Biochemist: What surface does this minibinder cover on its target, Curlin from Dothideomycetes?

The target is: MKTAIIFTTLLAAFVAANPVKVEQRQTRKLSIPSPSIVAHLLGTTRVLLARDDNDTAVQANIPADGSRVSIRNNFGNLGNPVQANRGNIVSGSGSCRVFRDAGATQQVGGTLNSNGNSVSFGGLVNLNNGVIICQ

The starting binder is: DDEVKKMSDEEFEKLLLRLFRKYIKKIRQVMKNSNGVKVSVKSDDVEKEQKKYEKEIYKVLKKYYKELEELLDARQ

In silico complex, binder last:
């Protein structure tokens, strides 16, 4: 997302908060957007991957720009090798797909949607060379 | 404050953009620092970590809006 768009959106929130009182010098209270709105404006999706057999989950913020993002680099605290049996989006907009391979040809489970529903990978999957793509 | 009042509109807009960029960097750093934190799936820990993350983002936003309001007030 371009900086100019984000700047205009945040600055515009100030003007919209109290446009009627521009005639006098007064302190204005700005409306602070929620963290989820800010995450959306910054084009990020927060994803959880879980390994239920050892009670472990890891969360990471993934750019929602269609790039291939290394799972090991972001979810490495799940273990070595990185393994997970499910995932979901915890906040932000967009959707994500999880792949076991760096070439993004072998998707595991279905698409993760911003509705927060957990998506099963059909068992514990080795994602150590995998990527996640969010958009 | 006297420097802010004397600025051209173009200079003031650049100042506002620098302030915005400063705080976008801080927000992105909070996002980066929250990456990879391990939590338990069997308790409230997933929700607690999410709330902690959101609280840290909100703190940065509050500081940004406070400084923005101060610049706008000084410009009048």
């Amino acid at each position: 997302m371009k900086t100019a768009i984000i700047f205009t959106t945040l600055l515009a929130a100030f003007v919209a908060a109290n446009p009627v009182k521009v005639e006098q010098r007064q302190t204005r209270k700005l409306s602070i957007p929620s963290p989820s709105i800010v995450a959306h404006l910054l084009g990020t999706t927060r994803v959880l991957l879980a390994r239920d057999d050892n009670d472990t989950a890891v969360q990471a913020n993934i750019p929602a720009d269609g790039s291939r993002v290394s799972i090991r680099n972001n979810f490495g605290n799940l273990g070595n090798p990185v393994q997970a049996n499910r995932g979901n989006i915890v906040s932000g907009s967009g959707s994500c797909r999880v792949f076991r391979d760096a070439g993004a040809t072998q998707q595991v489970g279905g698409t993760l949607n911003s509705n927060g529903n957990s998506v099963s990978f059909g068992g514990l999957v080795n994602l150590n060379n995998g990527v996640i793509i969010c958009q | 404050d006297d420097e802010v009042k004397k600025m051209s509109d173009e200079e003031f807009e650049k100042l506002l953009l620098r302030l915005f960029r400063k705080y976008i960097k801080k927000i992105r750093q909070v996002m980066k620092n929250s990456n990879g934190v391990k939590v338990s799936v069997k308790s409230d820990d997933v929700e607690k970590e999410q709330k902690k993350y959101e609280k840290e983002i909100y703190k940065v936003l509050k500081k940004y809006y406070k400084e923005l309001e101060e610049l706008l007030d000084a410009r009048q």

Structural biologist: It covers a largely hydrophobic patch of helices and loop, plus neighboring, more polar strands. The binder's second and third helices lie against the patch, and the loop between them follows a target strand. All structures and effects on binding here are computed rather than measured.

Biochemist: The first round changes the binder's loop with V41W. What happens?

Structural biologist: V41 rests against target D55, T56 and A57, pairing backbones with D55. The predicted effect is negative, so the start remains the running best. Tryptophan reaches target D52 but loses A57 and that pairing, suggesting that its bulk displaces the loop.

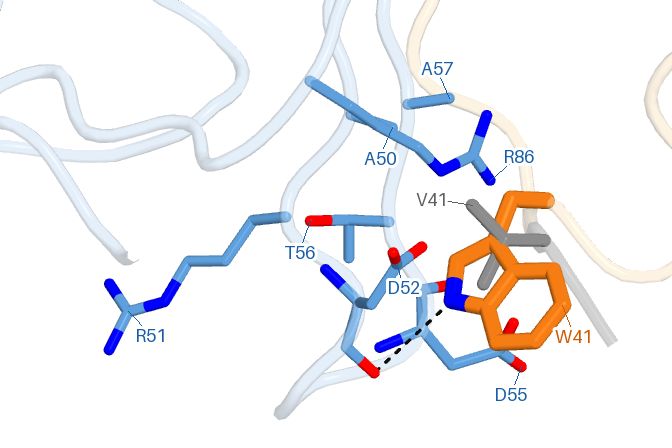
V41W near target D52, D55, T56 and A57, with the old side chain gray, the new one orange and target residues blue. The close-ups each come from a single predicted structure, whose polar contacts are dashed; only those that persist from model to model count as bonds in the text.

Biochemist: What about K38R, in the same loop?

Structural biologist: K38 touches target T56 and N77. The change is predicted to be neutral. Arginine keeps both contacts, plausibly because it is also long and positively charged.

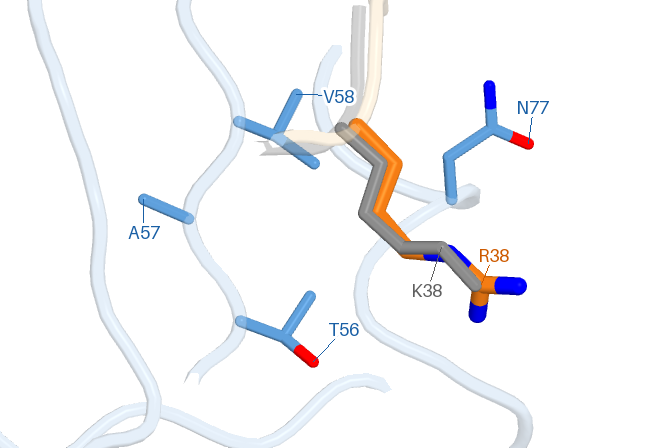
K38R beside target T56 and N77.

Biochemist: And I27L, in the second helix?

Structural biologist: I27 sits against target V38 and L42. Leucine is expected neither to help nor to hurt. It retains only L42, and binder M31 stops packing against target N61, so the fit seems to have some latitude.

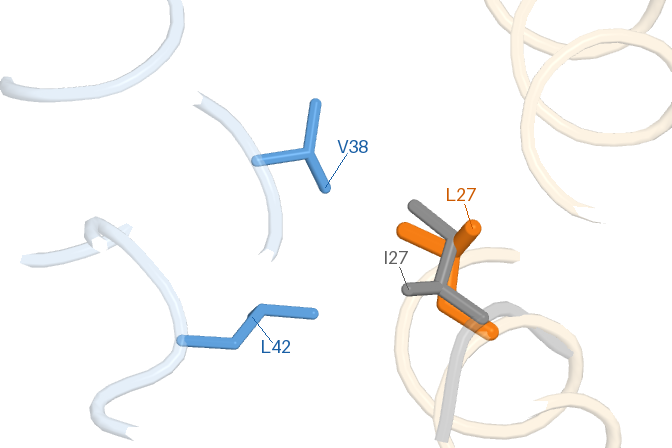
I27L with target V38 and L42.

Biochemist: How does F20Y fare on that helix?

Structural biologist: F20 leans on target F7. Adding the hydroxyl is predicted to be harmless. Tyrosine meets target L11 instead, perhaps an even hydrophobic trade, while binder M31 again loses its packing with target N61.

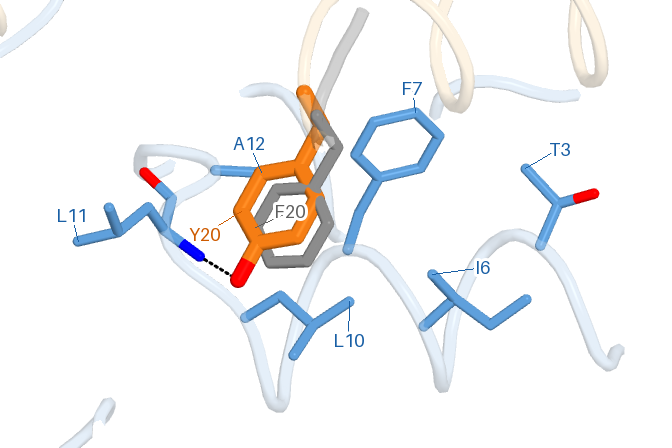
F20Y near target F7 and L11.

Biochemist: What does S34H do at the helix's end?

Structural biologist: S34 hydrogen-bonds to target R46 and N61. The predicted effect is neutral. Histidine bonds to R46 through its backbone. Several binder contacts with target N61 and V38 disappear, possibly offset as binder V37 pairs backbones with target Q59 and binder E49 forms a salt bridge with target R46.

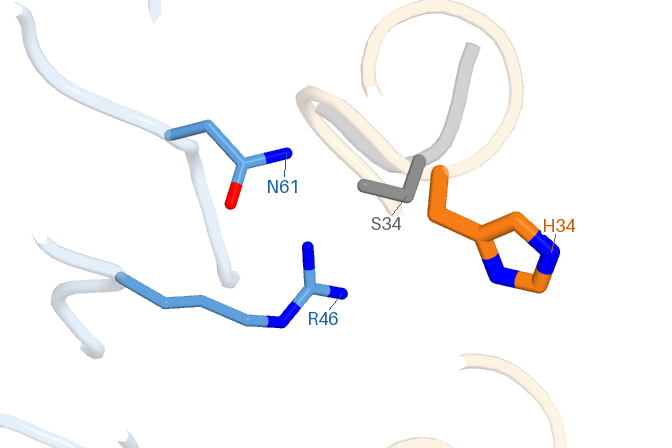
S34H beside target R46 and N61.

Biochemist: And Q76M, at the binder's C-terminus?

Structural biologist: Q76 has no steady partner on the target. No real difference is predicted. Methionine only grazes target R25 and R28, probably too lightly to matter, although binder K38 gains contact with target V58.

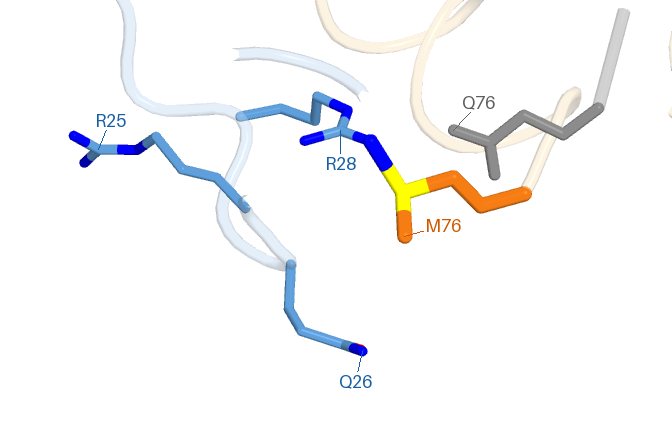
Q76M near target R25, Q26 and R28.

Biochemist: Back in the loop, what about S40K?

Structural biologist: S40 hydrogen-bonds to target D55. Lysine is predicted to be neutral, so the running best is still the start. Packing against D55 replaces the hydrogen bond and may compensate for it; no salt bridge appears despite the opposite charges.

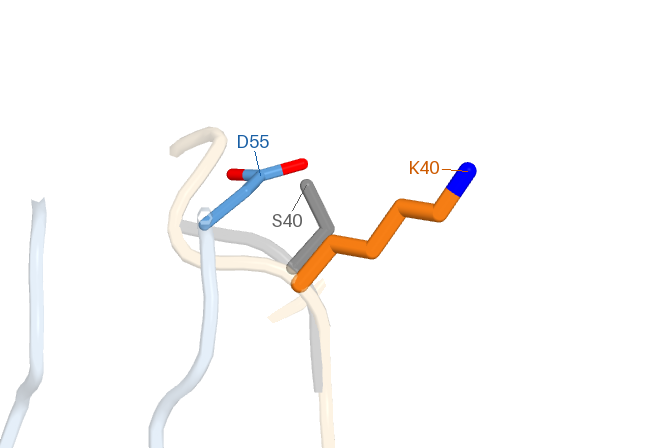
S40K with target D55.

Biochemist: What comes of Y53Q, in the third helix?

Structural biologist: Y53 lies against target R46 and hydrogen-bonds to target N61. The change is predicted to stabilize the complex, and this becomes the running best. Glutamine keeps both interactions and adds a hydrogen bond to R46, so a slim amide may suit this polar spot better than a ring. Binder E49 gains a salt bridge with target R46, and binder V46 and E49 engage target Q59, though binder S34 and S40 lose hydrogen bonds.

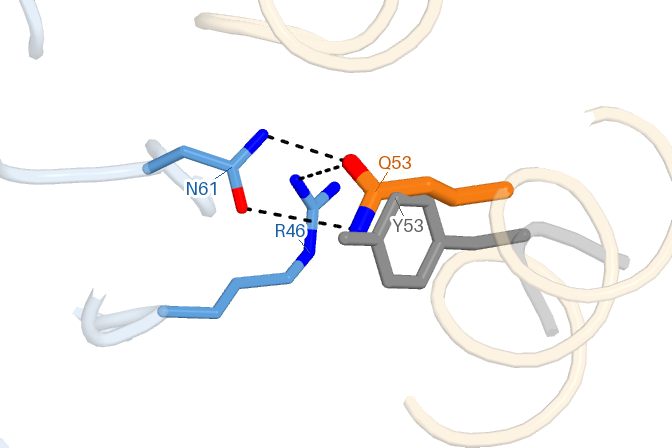
Y53Q beside target R46 and N61.

Biochemist: With Y53Q carried forward, how does V41L do?

Structural biologist: Here V41 touches target D55 and T56, its backbone bonding to D55. Leucine is expected to hurt and is not kept. It adds contacts with target D52 and A57, but binder N35 loses interactions with target N61 while gaining a bond to target N74. As with tryptophan, extra bulk may shift the loop.

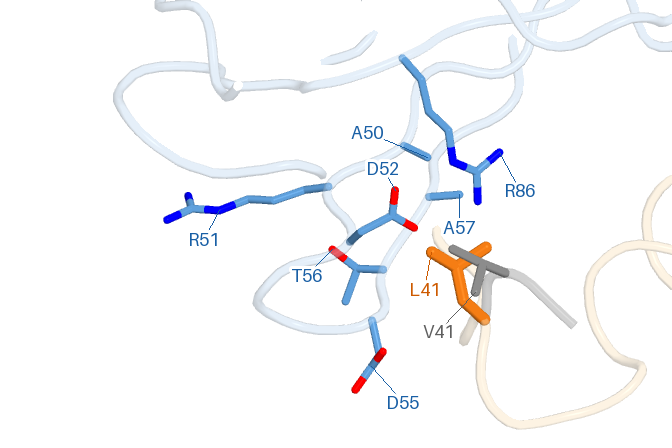
V41L among target D52, D55, T56 and A57.

Biochemist: What about F20Q?

Structural biologist: The binder's ring still contacts target F7. Replacing it is predicted to be harmless. Glutamine settles against target L10, while binder Y58 and Q76 lose contact with target P35 and R28, respectively. An aromatic side chain appears dispensable here.

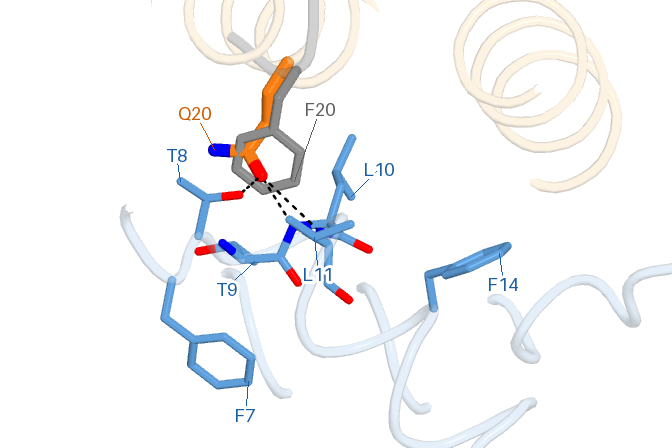
F20Q near target F7 and L10.

Biochemist: And S40V?

Structural biologist: In the running best, S40 only brushes target D55 and A57. Valine is predicted to be deleterious. It skims D55, and binder E49 loses its contacts with target R46 and Q59, although binder S34 regains its hydrogen bonds. Since lysine is tolerated in the starting design, branching close to the backbone may be the difficulty.

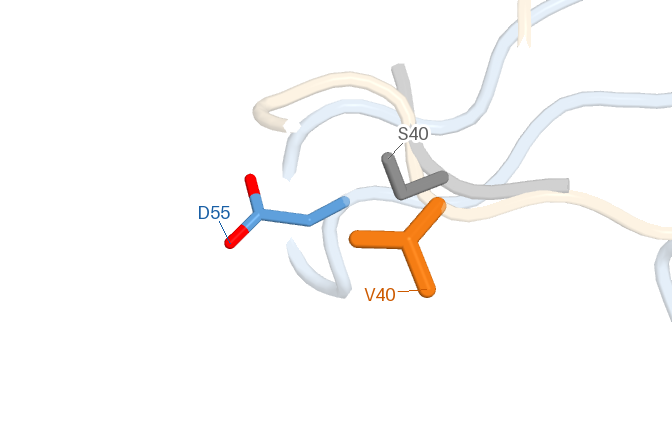
S40V beside target D55.

Biochemist: What does D9P do, early in the second helix?

Structural biologist: D9 makes no lasting contact with the target. The predicted effect is neutral. Proline makes none either, and helix beginnings often accommodate it, which may explain the tolerance even as binder E49 loses contact with target Q59.

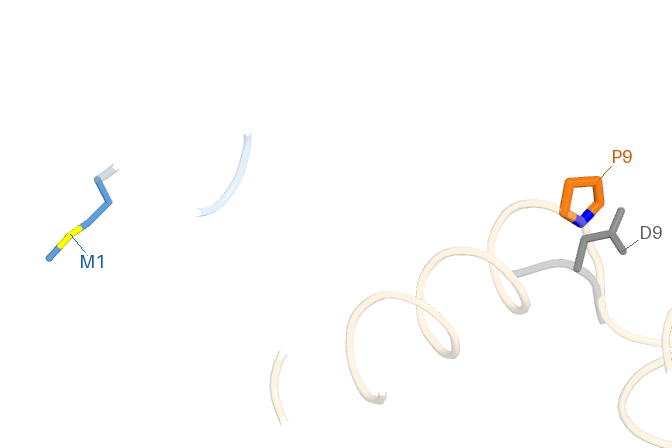
D9P with target M1.

Biochemist: How about N35D, in the loop?

Structural biologist: N35 contacts target A60 and N61, hydrogen-bonding to the latter's backbone and side chain. Aspartate is expected to leave binding about the same. It keeps those interactions and forms a salt bridge with target R46, but binder E49 loses its own, so the two may cancel.

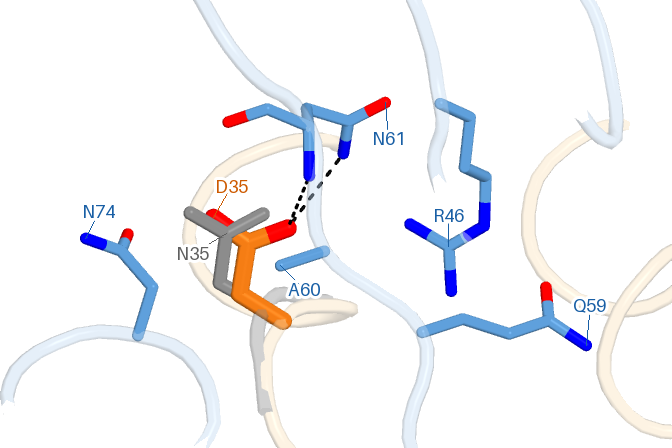
N35D near target R46, A60 and N61.

Biochemist: And L17Q, in the second helix?

Structural biologist: L17 rests on target F7. The change is predicted to be harmless. Glutamine finds no steady partner, suggesting that this hydrophobic contact contributes little.

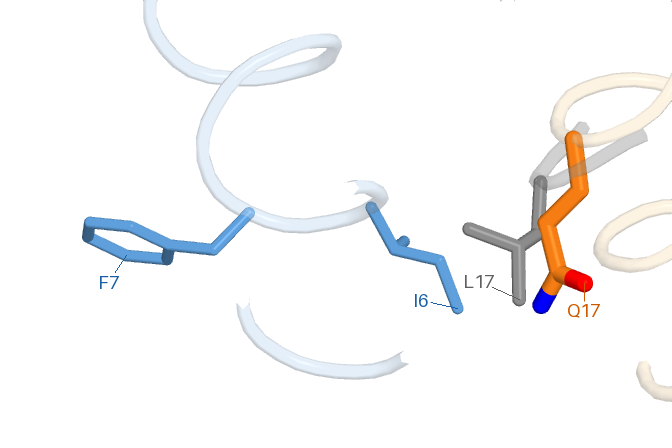
L17Q with target I6 and F7.

Biochemist: What happens with D73S, late in the third helix?

Structural biologist: D73 forms a salt bridge with target R28. The prediction is neutral, leaving Y53Q alone as the running best. Serine has no stable target contact, and binder Y58 and Q76 let go of target P35 and R28. Perhaps water competes well for such a peripheral bridge.

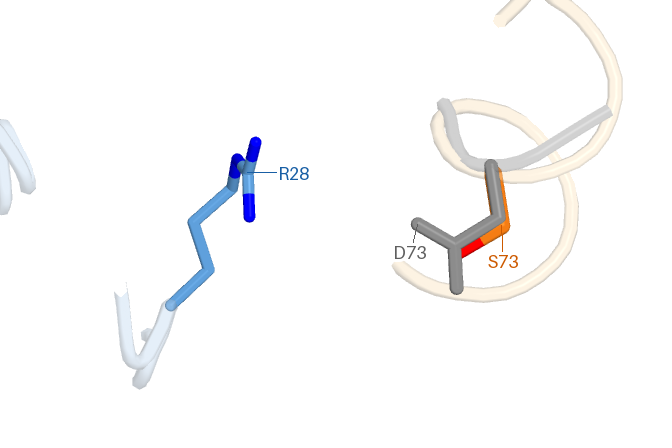
D73S beside target R28.

Biochemist: How does K38P fare in the loop?

Structural biologist: K38 lies against target T56 and N77. Proline is predicted to be beneficial and joins Y53Q in the running best. It touches only N77. Binder S40 recovers its hydrogen bond to target D55, while binder E49 loses target R46 and Q59, and binder Q76 loses target R28. The contacts alone don't explain the gain. Proline may hold the loop in shape in a way that flexible lysine and arginine cannot.

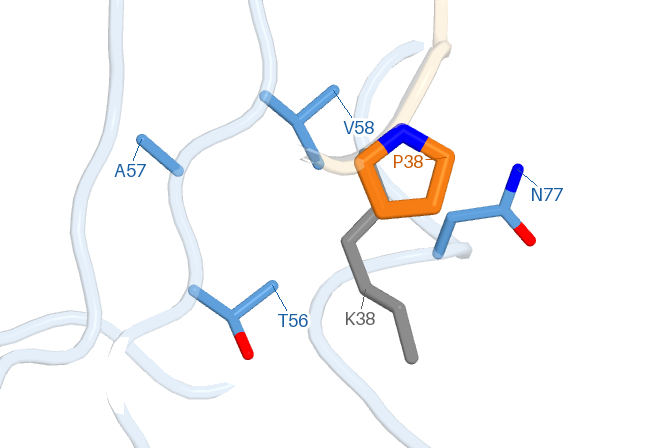
K38P near target T56 and N77.

Biochemist: Which design comes out best overall?

Structural biologist: Y53Q/K38P, which is predicted to bind better than the start and has a confidently modelled interface. Its sequence is: DDEVKKMSDEEFEKLLLRLFRKYIKKIRQVMKNSNGVPVSVKSDDVEKEQKKQEKEIYKVLKKYYKELEELLDARQ

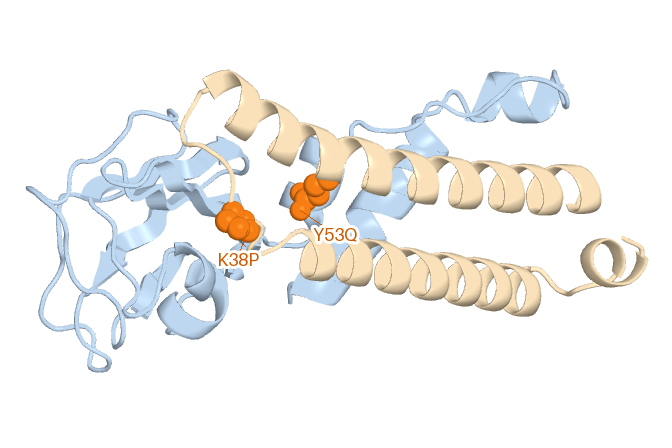
The whole final complex, with the target pale blue, the binder pale orange and the Y53Q/K38P side chains as orange spheres.

Biochemist: So what does this target want from a binder?

Structural biologist: The predictions favor hydrophobic helix faces beside a closely fitted loop. Binder I24, I27 and M31 cover target V38, A39 and L42, while binder I57, L61, Y65 and L68 cover the target stretch from L30 to V38. Of those binder positions, only 27 is varied, so their roles rest mainly on modelled contacts.

Along the strand, binder G36 and V39 pair backbones with target Q59 and A57. Around target R46 and N61, the predictions favor polar binder side chains: glutamine at 53, and asparagine or aspartate at 35. In the binder's loop they favor proline at 38 and compact valine at 41, and argue against leucine or tryptophan at 41 and valine at 40. The changes at binder 9, 17, 20, 73 and 76 make little predicted difference, and an extra contact alone is no assurance of a gain.